# Mutational analysis of a minibinder against a Pseudomonas antitoxin domain

The target is the antitoxin Xre/MbcA/ParS-like toxin-binding domain-containing protein from Pseudomonas.

Target sequence: MPSAKVPRLTGLKKLEGKPLELLLRGQDTGDDPMLILRCTSEGFELLDVVNMIATSELYQQGEMVKRITGKSVRTVRRLLKEGASVRLDTPQSVIAYQYAAALELAIEVFGRQAKAESWLEQRATYFYGYVPLDLVGHALGFRMVEEYLNQIKYGVYQ

Starting binder sequence: MTEKEEIFLTLMVLLRFFMGKEATEEMERLIKEQNATEEQMNEIKKKILDGDKDVESYKKVLGL

Predicted structure:
């Protein structure tokens, strides 16, 4: 797999509003359809996932940190203190991708991160009263959220 | 990217994640204004990871 040309830690200002691109160290999914498969198979580095989470007030909540990384904030602190490179396993890396992708797509659709985060955490009639954020951690739920957001983005109705 | 730049970016991530946006913006400004050394930034990083949530403690590392 070719190494990314972007520095290990991409600056927050450059990729504001692009949590997935930030998680991918600036790589664009449109250039390589296999990119996500390779990244999640290798496993995201914990610090890269933390970097993505740090851009979102919603994702920084302790319960969300646990959902996205599979680790409590206390565990994240300990692992980062130890200084060792820590990678999420493939299942957890897929989940981290899903959260990053859902947020980035929602920002694109609603125009501002605050609106996107508000939408993600509110019950939605389209999802039978479920909260979109609660669906994203499951592969099928993520596909439902992604499909809905893409329908808005491209004006496609079912 | 230089080692100093990597240390700086890592510190910004940790500040944002553990201390929040406002503290990060304040510390970013001060670190740049004081031209903080790698040693000073690593000391602040250690304080954050040790659970020290006191921004004034970080400022003292910068001599403020």
């Amino acid at each position: 797999m070719p190494s990314a040309k972007v520095p290990r830690l991409t600056g927050l200002k450059k990729l504001e509003g692009k949590p997935l691109e930030l998680l991918l160290r600036g790589q664009d999914t449109g250039d390589d359809p296999m990119l996500i498969l390779r990244c999640t198979s290798e496993g995201f580095e914990l610090l890269d996932v933390v970097n993505m989470i740090a851009t979102s007030e919603l994702y920084q909540q302790g319960e969300m940190v646990k959902r996205i990384t599979g680790k409590s904030v206390r565990t994240v602190r300990r692992l980062l203190k130890e200084g060792a490179s820590v990678r999420l396993d493939t299942p957890q890396s897929v989940i981290a991708y899903q959260y990053a992708a859902a947020l980035e797509l929602a920002i694109e659709v609603f125009g501002r991160q605050a609106k996107a985060e508000s939408w993600l955490e509110q019950r939605a009639t389209y999802f039978y009263g479920y909260v979109p954020l609660d669906l994203v951690g499951h592969a099928l739920g993520f596909r439902m959220v992604e499909e809905y957001l893409n329908q808005i983005k491209y004006g496609v109705y079912q | 990217m230089t080692e100093k730049e990597e240390i700086f970016l890592t510190l910004m991530v940790l500040l944002r994640f553990f201390m929040g946006k406002e503290a990060t913006e304040e510390m970013e400004r001060l670190i740049k204004e004081q031209n903080a050394t790698e040693e000073q930034m690593n000391e602040i990083k250690k304080k954050i990871l040790d659970g020290d949530k006191d921004v004034e403690s970080y400022k003292k590392v910068l001599g403020l």

All structures and outcomes described here are computed predictions, and none has been measured in an experiment.

## 1. Candidate I48E+L49W

In binder helix 3, the I48 backbone hydrogen-bonds to target R77, and L49 rests against target L80 and K81. The candidate ranks far worse than the starting design, which is retained. No reliable binding mode emerges. Tryptophan may be too bulky here, but the added charge at 48 could also contribute.

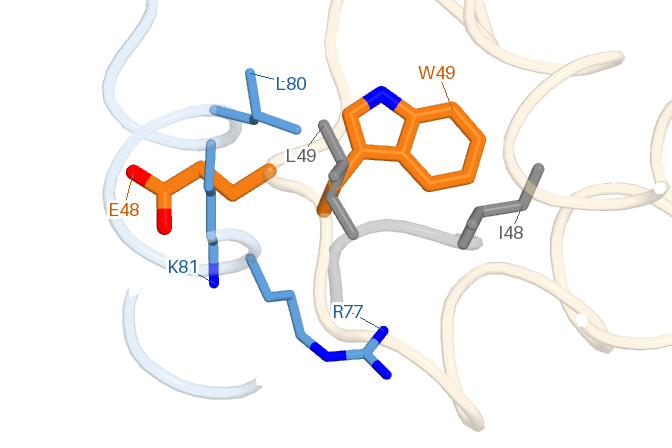
I48E+L49W is overlaid on the earlier pose near target R77, L80 and K81, with old side chains gray, new ones orange and target residues blue. Throughout, dashed lines are the polar contacts of just the one model drawn; only those that persist from model to model count as bonds in the text.

## 2. Candidate V13F+F18W

Both mutations enlarge residues in binder helix 1, where V13 contacts target V50 and N51, and F18 contacts target V73, R77 and L80. The pair is predicted to be strongly deleterious and is discarded. The binder cannot be placed with confidence, possibly because one or both rings crowd the target helices.

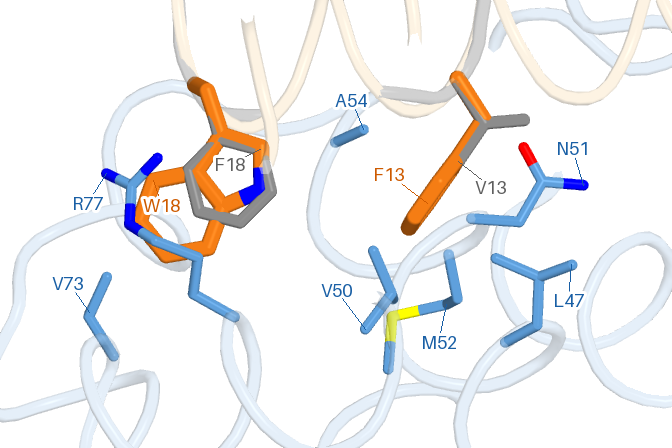
V13F+F18W is overlaid on the earlier pose near target V50, N51, V73 and R77.

## 3. Candidate L49V

This mutation shortens the binder side chain that meets target L80 and K81. It is predicted to destabilize the complex severely, so L49 stays. The pose becomes uncertain even though valine is also hydrophobic, which suggests that leucine's reach and shape matter.

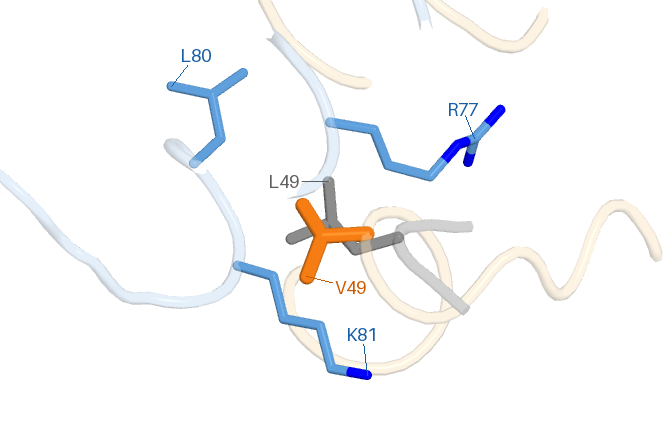
L49V is shown with target R77, L80 and K81.

## 4. Candidate F17I+L49M

Binder F17 lies against a hydrophobic patch formed by target V50, I53, V65 and V76, while binder L49 meets target L80 and K81. This candidate ranks far worse and is dropped. No dependable complex is modelled. Both replacements are nonpolar, so a poorer fit at either site is plausible.

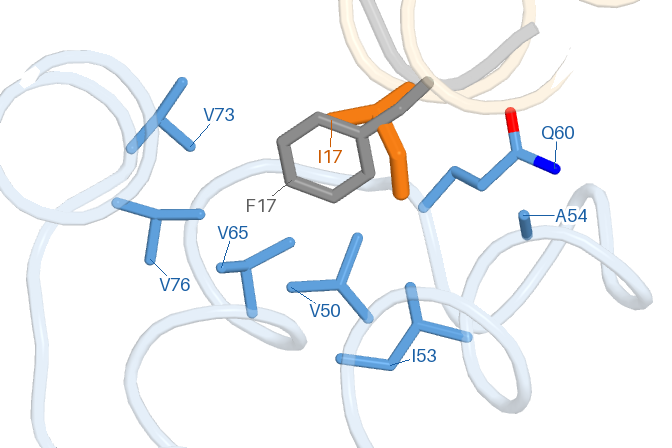
F17I is shown with target V50, I53, V65 and V76.

## 5. Candidate F18Y

A hydroxyl is added to the binder ring that contacts target V73, R77 and L80. The predicted effect is strongly deleterious, and the starting design remains the best so far. The binding mode is left unresolved. The site may lack room for the hydroxyl or a partner to satisfy it.

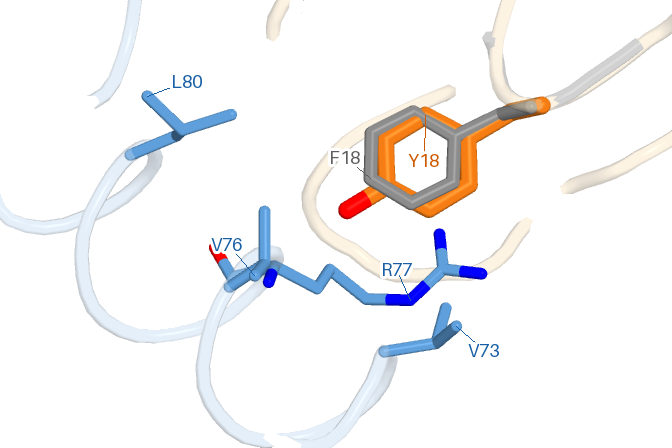
F18Y is overlaid on the earlier pose near target V73, V76, R77 and L80.

## 6. Candidate K46R+I48L

In binder helix 3, K46 has no persistent contact with the target, and I48 hydrogen-bonds to target R77 through its backbone. The candidate ranks better and becomes the best design so far.

R46 also stays clear of the target, and L48 only grazes target R77. Elsewhere, binder V13 gains target L9, and binder F17 forms a backbone hydrogen bond to target Q60 while losing target V76. Binder K32 no longer sits near the like charge of target K13. The benefit may be indirect and cannot be assigned to either mutation.

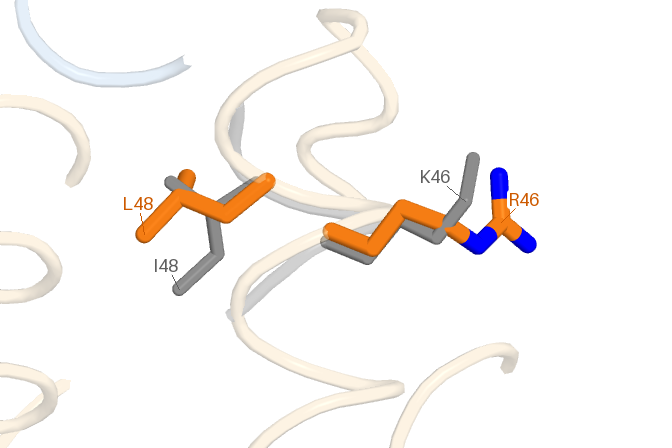
K46R+I48L is shown with no target residue close enough to draw.

## 7. Candidate K53A

Binder loop residue K53 lay near target R77 in the starting design but has no stable contact in the best design so far. Its replacement is predicted to be beneficial and is carried forward with K46R+I48L. A53 makes no lasting contact either, but binder L48 recovers the backbone hydrogen bond to target R77. Removing a positive charge may ease the approach to that arginine.

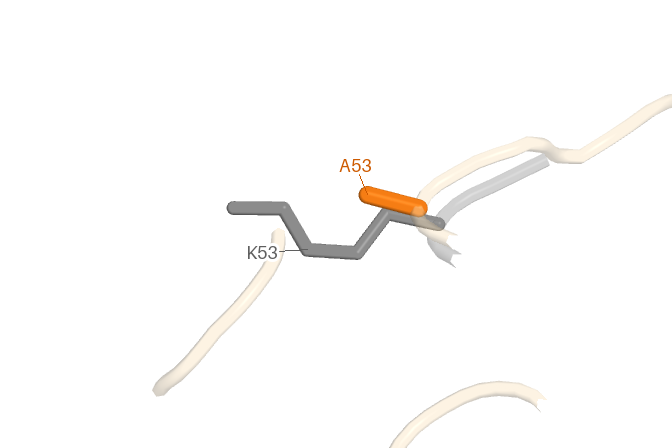
K53A is shown with no target residue near enough to include.

## 8. Candidate F17W+F18Y

Binder F17 now contacts target V50, I53 and V65, with its backbone bonded to Q60, and binder F18 meets target V73, R77 and L80. Enlarging both rings is predicted to destabilize the complex greatly, and neither change is kept. No credible pose results. F18Y alone had this effect on the starting design, so little can be concluded about F17W.

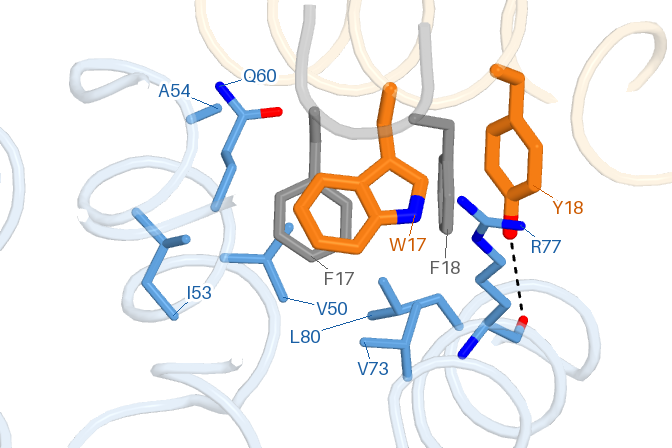
F17W+F18Y is shown with target V50, I53, V73, R77 and L80.

## 9. Candidate R16E+F18L

Binder R16, in helix 1, contacts target L12 and A54, hydrogen-bonds to the A54 backbone and uses its own backbone to bond to Q60. Binder F18 lies against target V73, R77 and L80. The candidate ranks far below the best design so far and is set aside. Its placement is uncertain. Glutamate cannot donate arginine's side-chain hydrogen bond, and leucine offers less surface than phenylalanine, so either could be responsible.

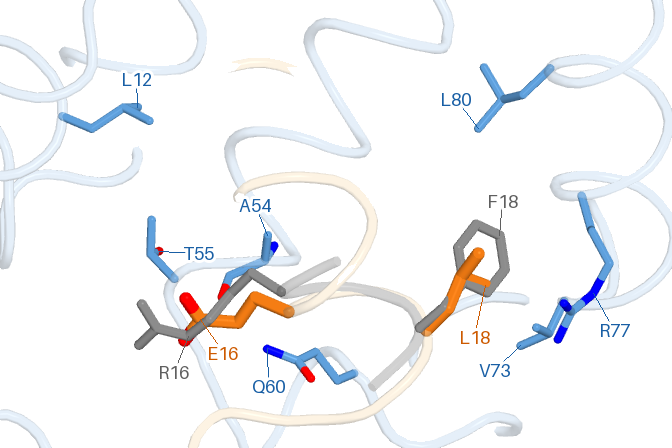
R16E+F18L is shown with target L12, A54, Q60, V73, R77 and L80.

## 10. Candidate F17Q+F18L

These mutations remove the binder rings facing target V50, I53 and V65 on one side and V73, R77 and L80 on the other. They are predicted to be highly deleterious and are rejected. No well-defined complex remains. A polar amide probably suits the hydrophobic patch poorly, although F18L may share the cost.

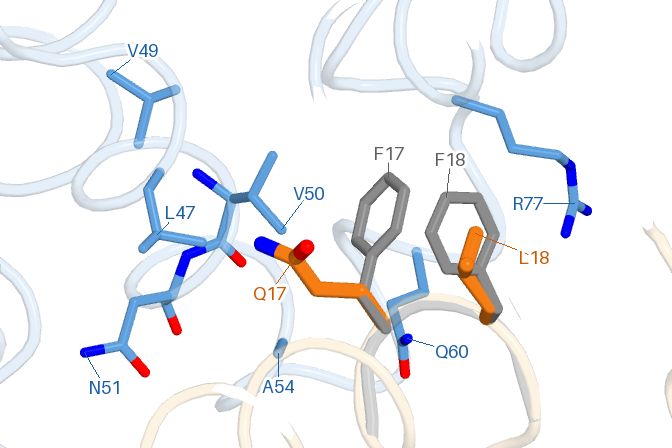
F17Q+F18L is overlaid on the earlier pose near target V50, A54, Q60 and R77.

## 11. Candidate L9E+T10S

In helix 1, binder L9 contacts target L9, and binder T10 lightly brushes target L9 and L47. The candidate ranks worse and is not adopted. E9 contacts and hydrogen-bonds to target T10, S10 only skims target L47, and binder L14 gains a contact with that leucine. These additions may not repay the lost nonpolar contact with target L9.

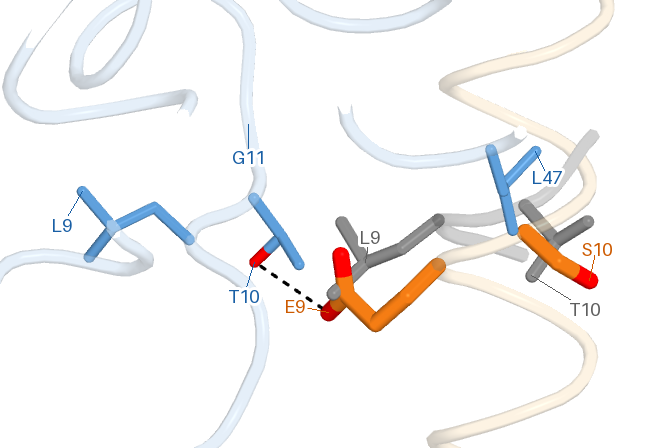
L9E+T10S is shown with target L9, T10, G11 and L47.

## 12. Candidate E28R+L48R

Binder E28, in helix 2, forms a salt bridge with target K13, and the binder L48 backbone bonds to target R77. A large destabilization of the complex is predicted, so both original residues stay. No trustworthy pose is obtained. Each mutation puts a positive charge near a basic target residue, making repulsion a likely cause.

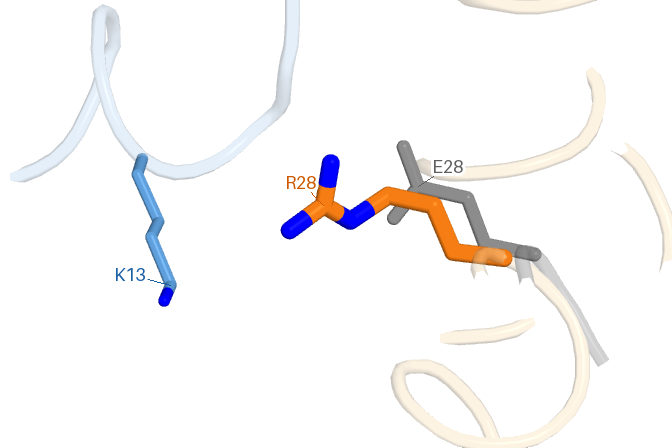
E28R is shown with target K13.

## 13. Candidate K45A

Binder K45, in helix 3, has no consistent target contact. Its replacement is predicted to be neutral, leaving the best design so far unchanged.

The pose shifts, and A45 meets target V6. Binder E3 gains a contact and salt bridge with target R8, and binder E6 reaches target T10. However, binder L9 loses target L9, and binder R16 loses its hydrogen bond to the target A54 backbone. The gains and losses appear to cancel.

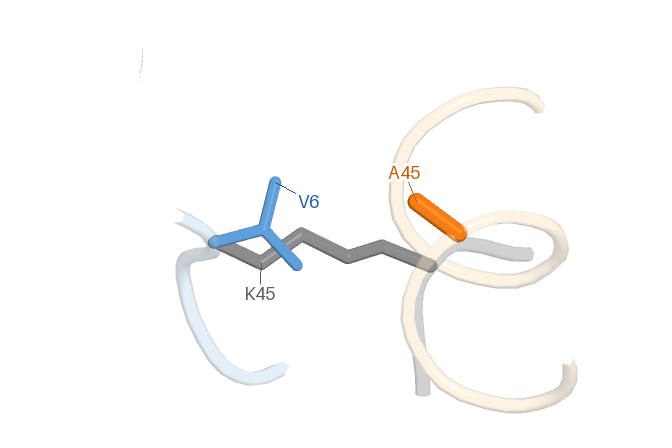
K45A is shown with target V6.

## 14. Candidate F17L+L49K

Binder F17 covers target V50, I53 and V65 and bonds to Q60 through its backbone, while binder L49 adjoins target L80 and K81. This pair ranks far worse and is discarded. The binder has no reliable placement. Leucine may underfill the first site, and lysine may be repelled by target K81 at the second.

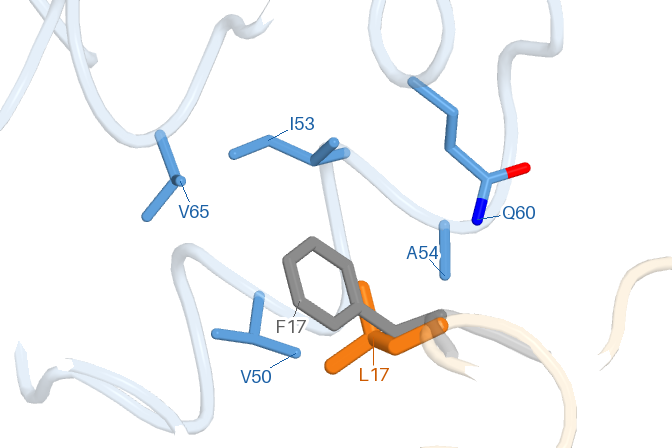
F17L is overlaid on the earlier pose near target V50, I53, Q60 and V65.

## 15. Candidate F18E

An acid replaces the binder ring lying against target V73, R77 and L80. The mutation is predicted to be severely deleterious, and F18 is retained. Although glutamate could in principle pair with target R77, no convincing pose forms. Together with F18Y, this suggests that the site favors a wholly nonpolar side chain of matching shape.

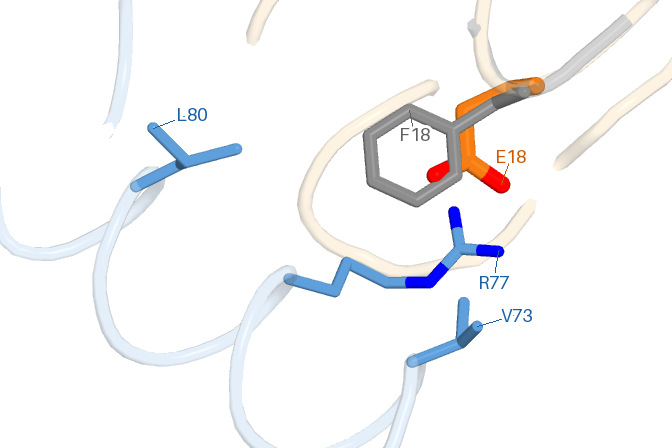
F18E is overlaid on the earlier pose near target V73, R77 and L80.

## 16. Candidate M1P+K45A

At the binder's N-terminus, M1 only grazes target L9, while binder K45 has no regular target contact. The combination is predicted to stabilize the complex and becomes the best design so far.

P1 lightly touches target L12, and A45 contacts target V6. The pose shifts with the same gains and losses as for K45A alone, including the salt bridge between binder E3 and target R8. Binder F17 also loses its backbone bond to target Q60. Because K45A alone is neutral, M1P appears to supply the advantage in this background, though its faint contact does not explain why.

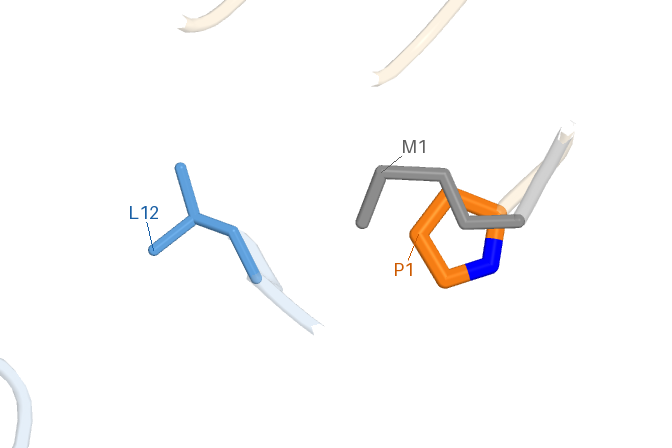
M1P is shown with target L12, with the old binder overlaid on the new pose.

## 17. Candidate V13Y

Binder V13 sits against target L9, V50 and N51. The tyrosine variant ranks worse, so valine is kept. Y13 retains target N51 but trades L9 and V50 for L12, L22 and A54. Binder T10 also loses target R8, and binder N42 loses target V6. The ring probably cannot fit where valine does, and may disturb the hold on the target's N-terminal loop.

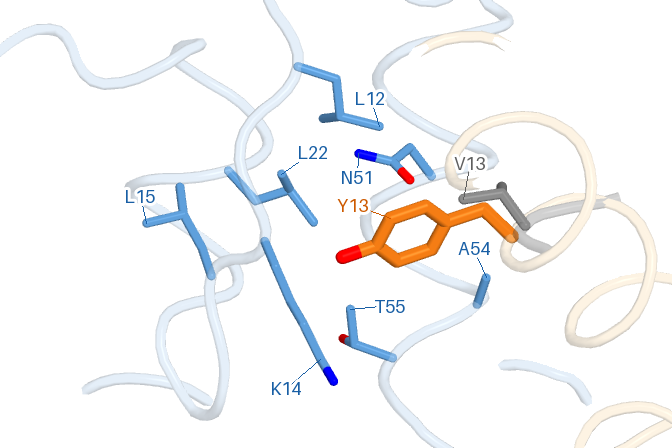
V13Y is shown with target L12, L22, N51 and A54.

## 18. Candidate Q34N+R46Q

Binder Q34, in helix 2, makes no sustained target contact, whereas binder R46 now rests against target V6. The pair is predicted to be deleterious and is not carried forward.

N34 remains away from the target, and Q46 keeps target V6. Target R8 gains a salt bridge with binder E38 and a hydrogen bond with binder N42, but loses close contact with binder E3 and E6. Binder F17 loses target V76, which it had regained. The lost packing may outweigh the new polar contacts, but neither mutation is isolated.

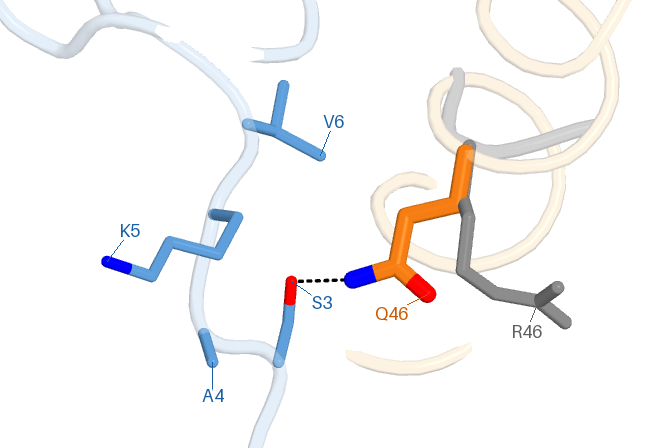
R46Q is shown with target S3, A4, K5 and V6.

## Overall best design

The best design is candidate 16, carrying M1P+K45A+K46R+I48L+K53A. It ranks far better than the starting design, and its interface is predicted with confidence.

Final binder sequence: PTEKEEIFLTLMVLLRFFMGKEATEEMERLIKEQNATEEQMNEIARKLLDGDADVESYKKVLGL

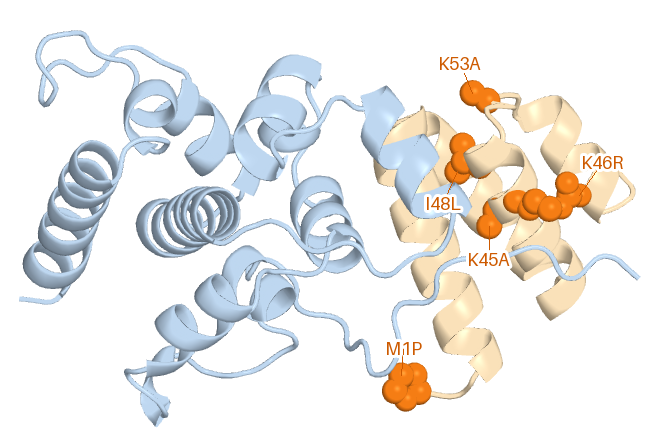
The whole final complex is shown with the target pale blue, the binder pale orange and side chains that differ from the start as orange spheres.

## What the predictions favor against this target

The predictions favor a closely fitted hydrophobic core. Binder F17 covers target V50, I53, V65 and V76, binder F18 meets target V73, R77 and L80, and binder L49 contacts target P7, L80 and K81. Single substitutions support phenylalanine at 18, leucine at 49 and the compact valine at 13. Phenylalanine also appears preferable at 17, although that position is changed only in pairs.

Charged and polar partners surround this core. In the final model, binder E3, R16 and D50 form salt bridges with target R8, E57 and K81, respectively, and the binder L48 backbone bonds to target R77. Binder E6, I7, L9 and T10 line the target loop from R8 to L12, while binder N42, A45 and R46 surround target V6.

The favorable mutations all lie outside the core. The predictions argue against resizing core side chains, adding polarity at binder position 18 and, more tentatively, placing positive charge near target K13, R77 or K81.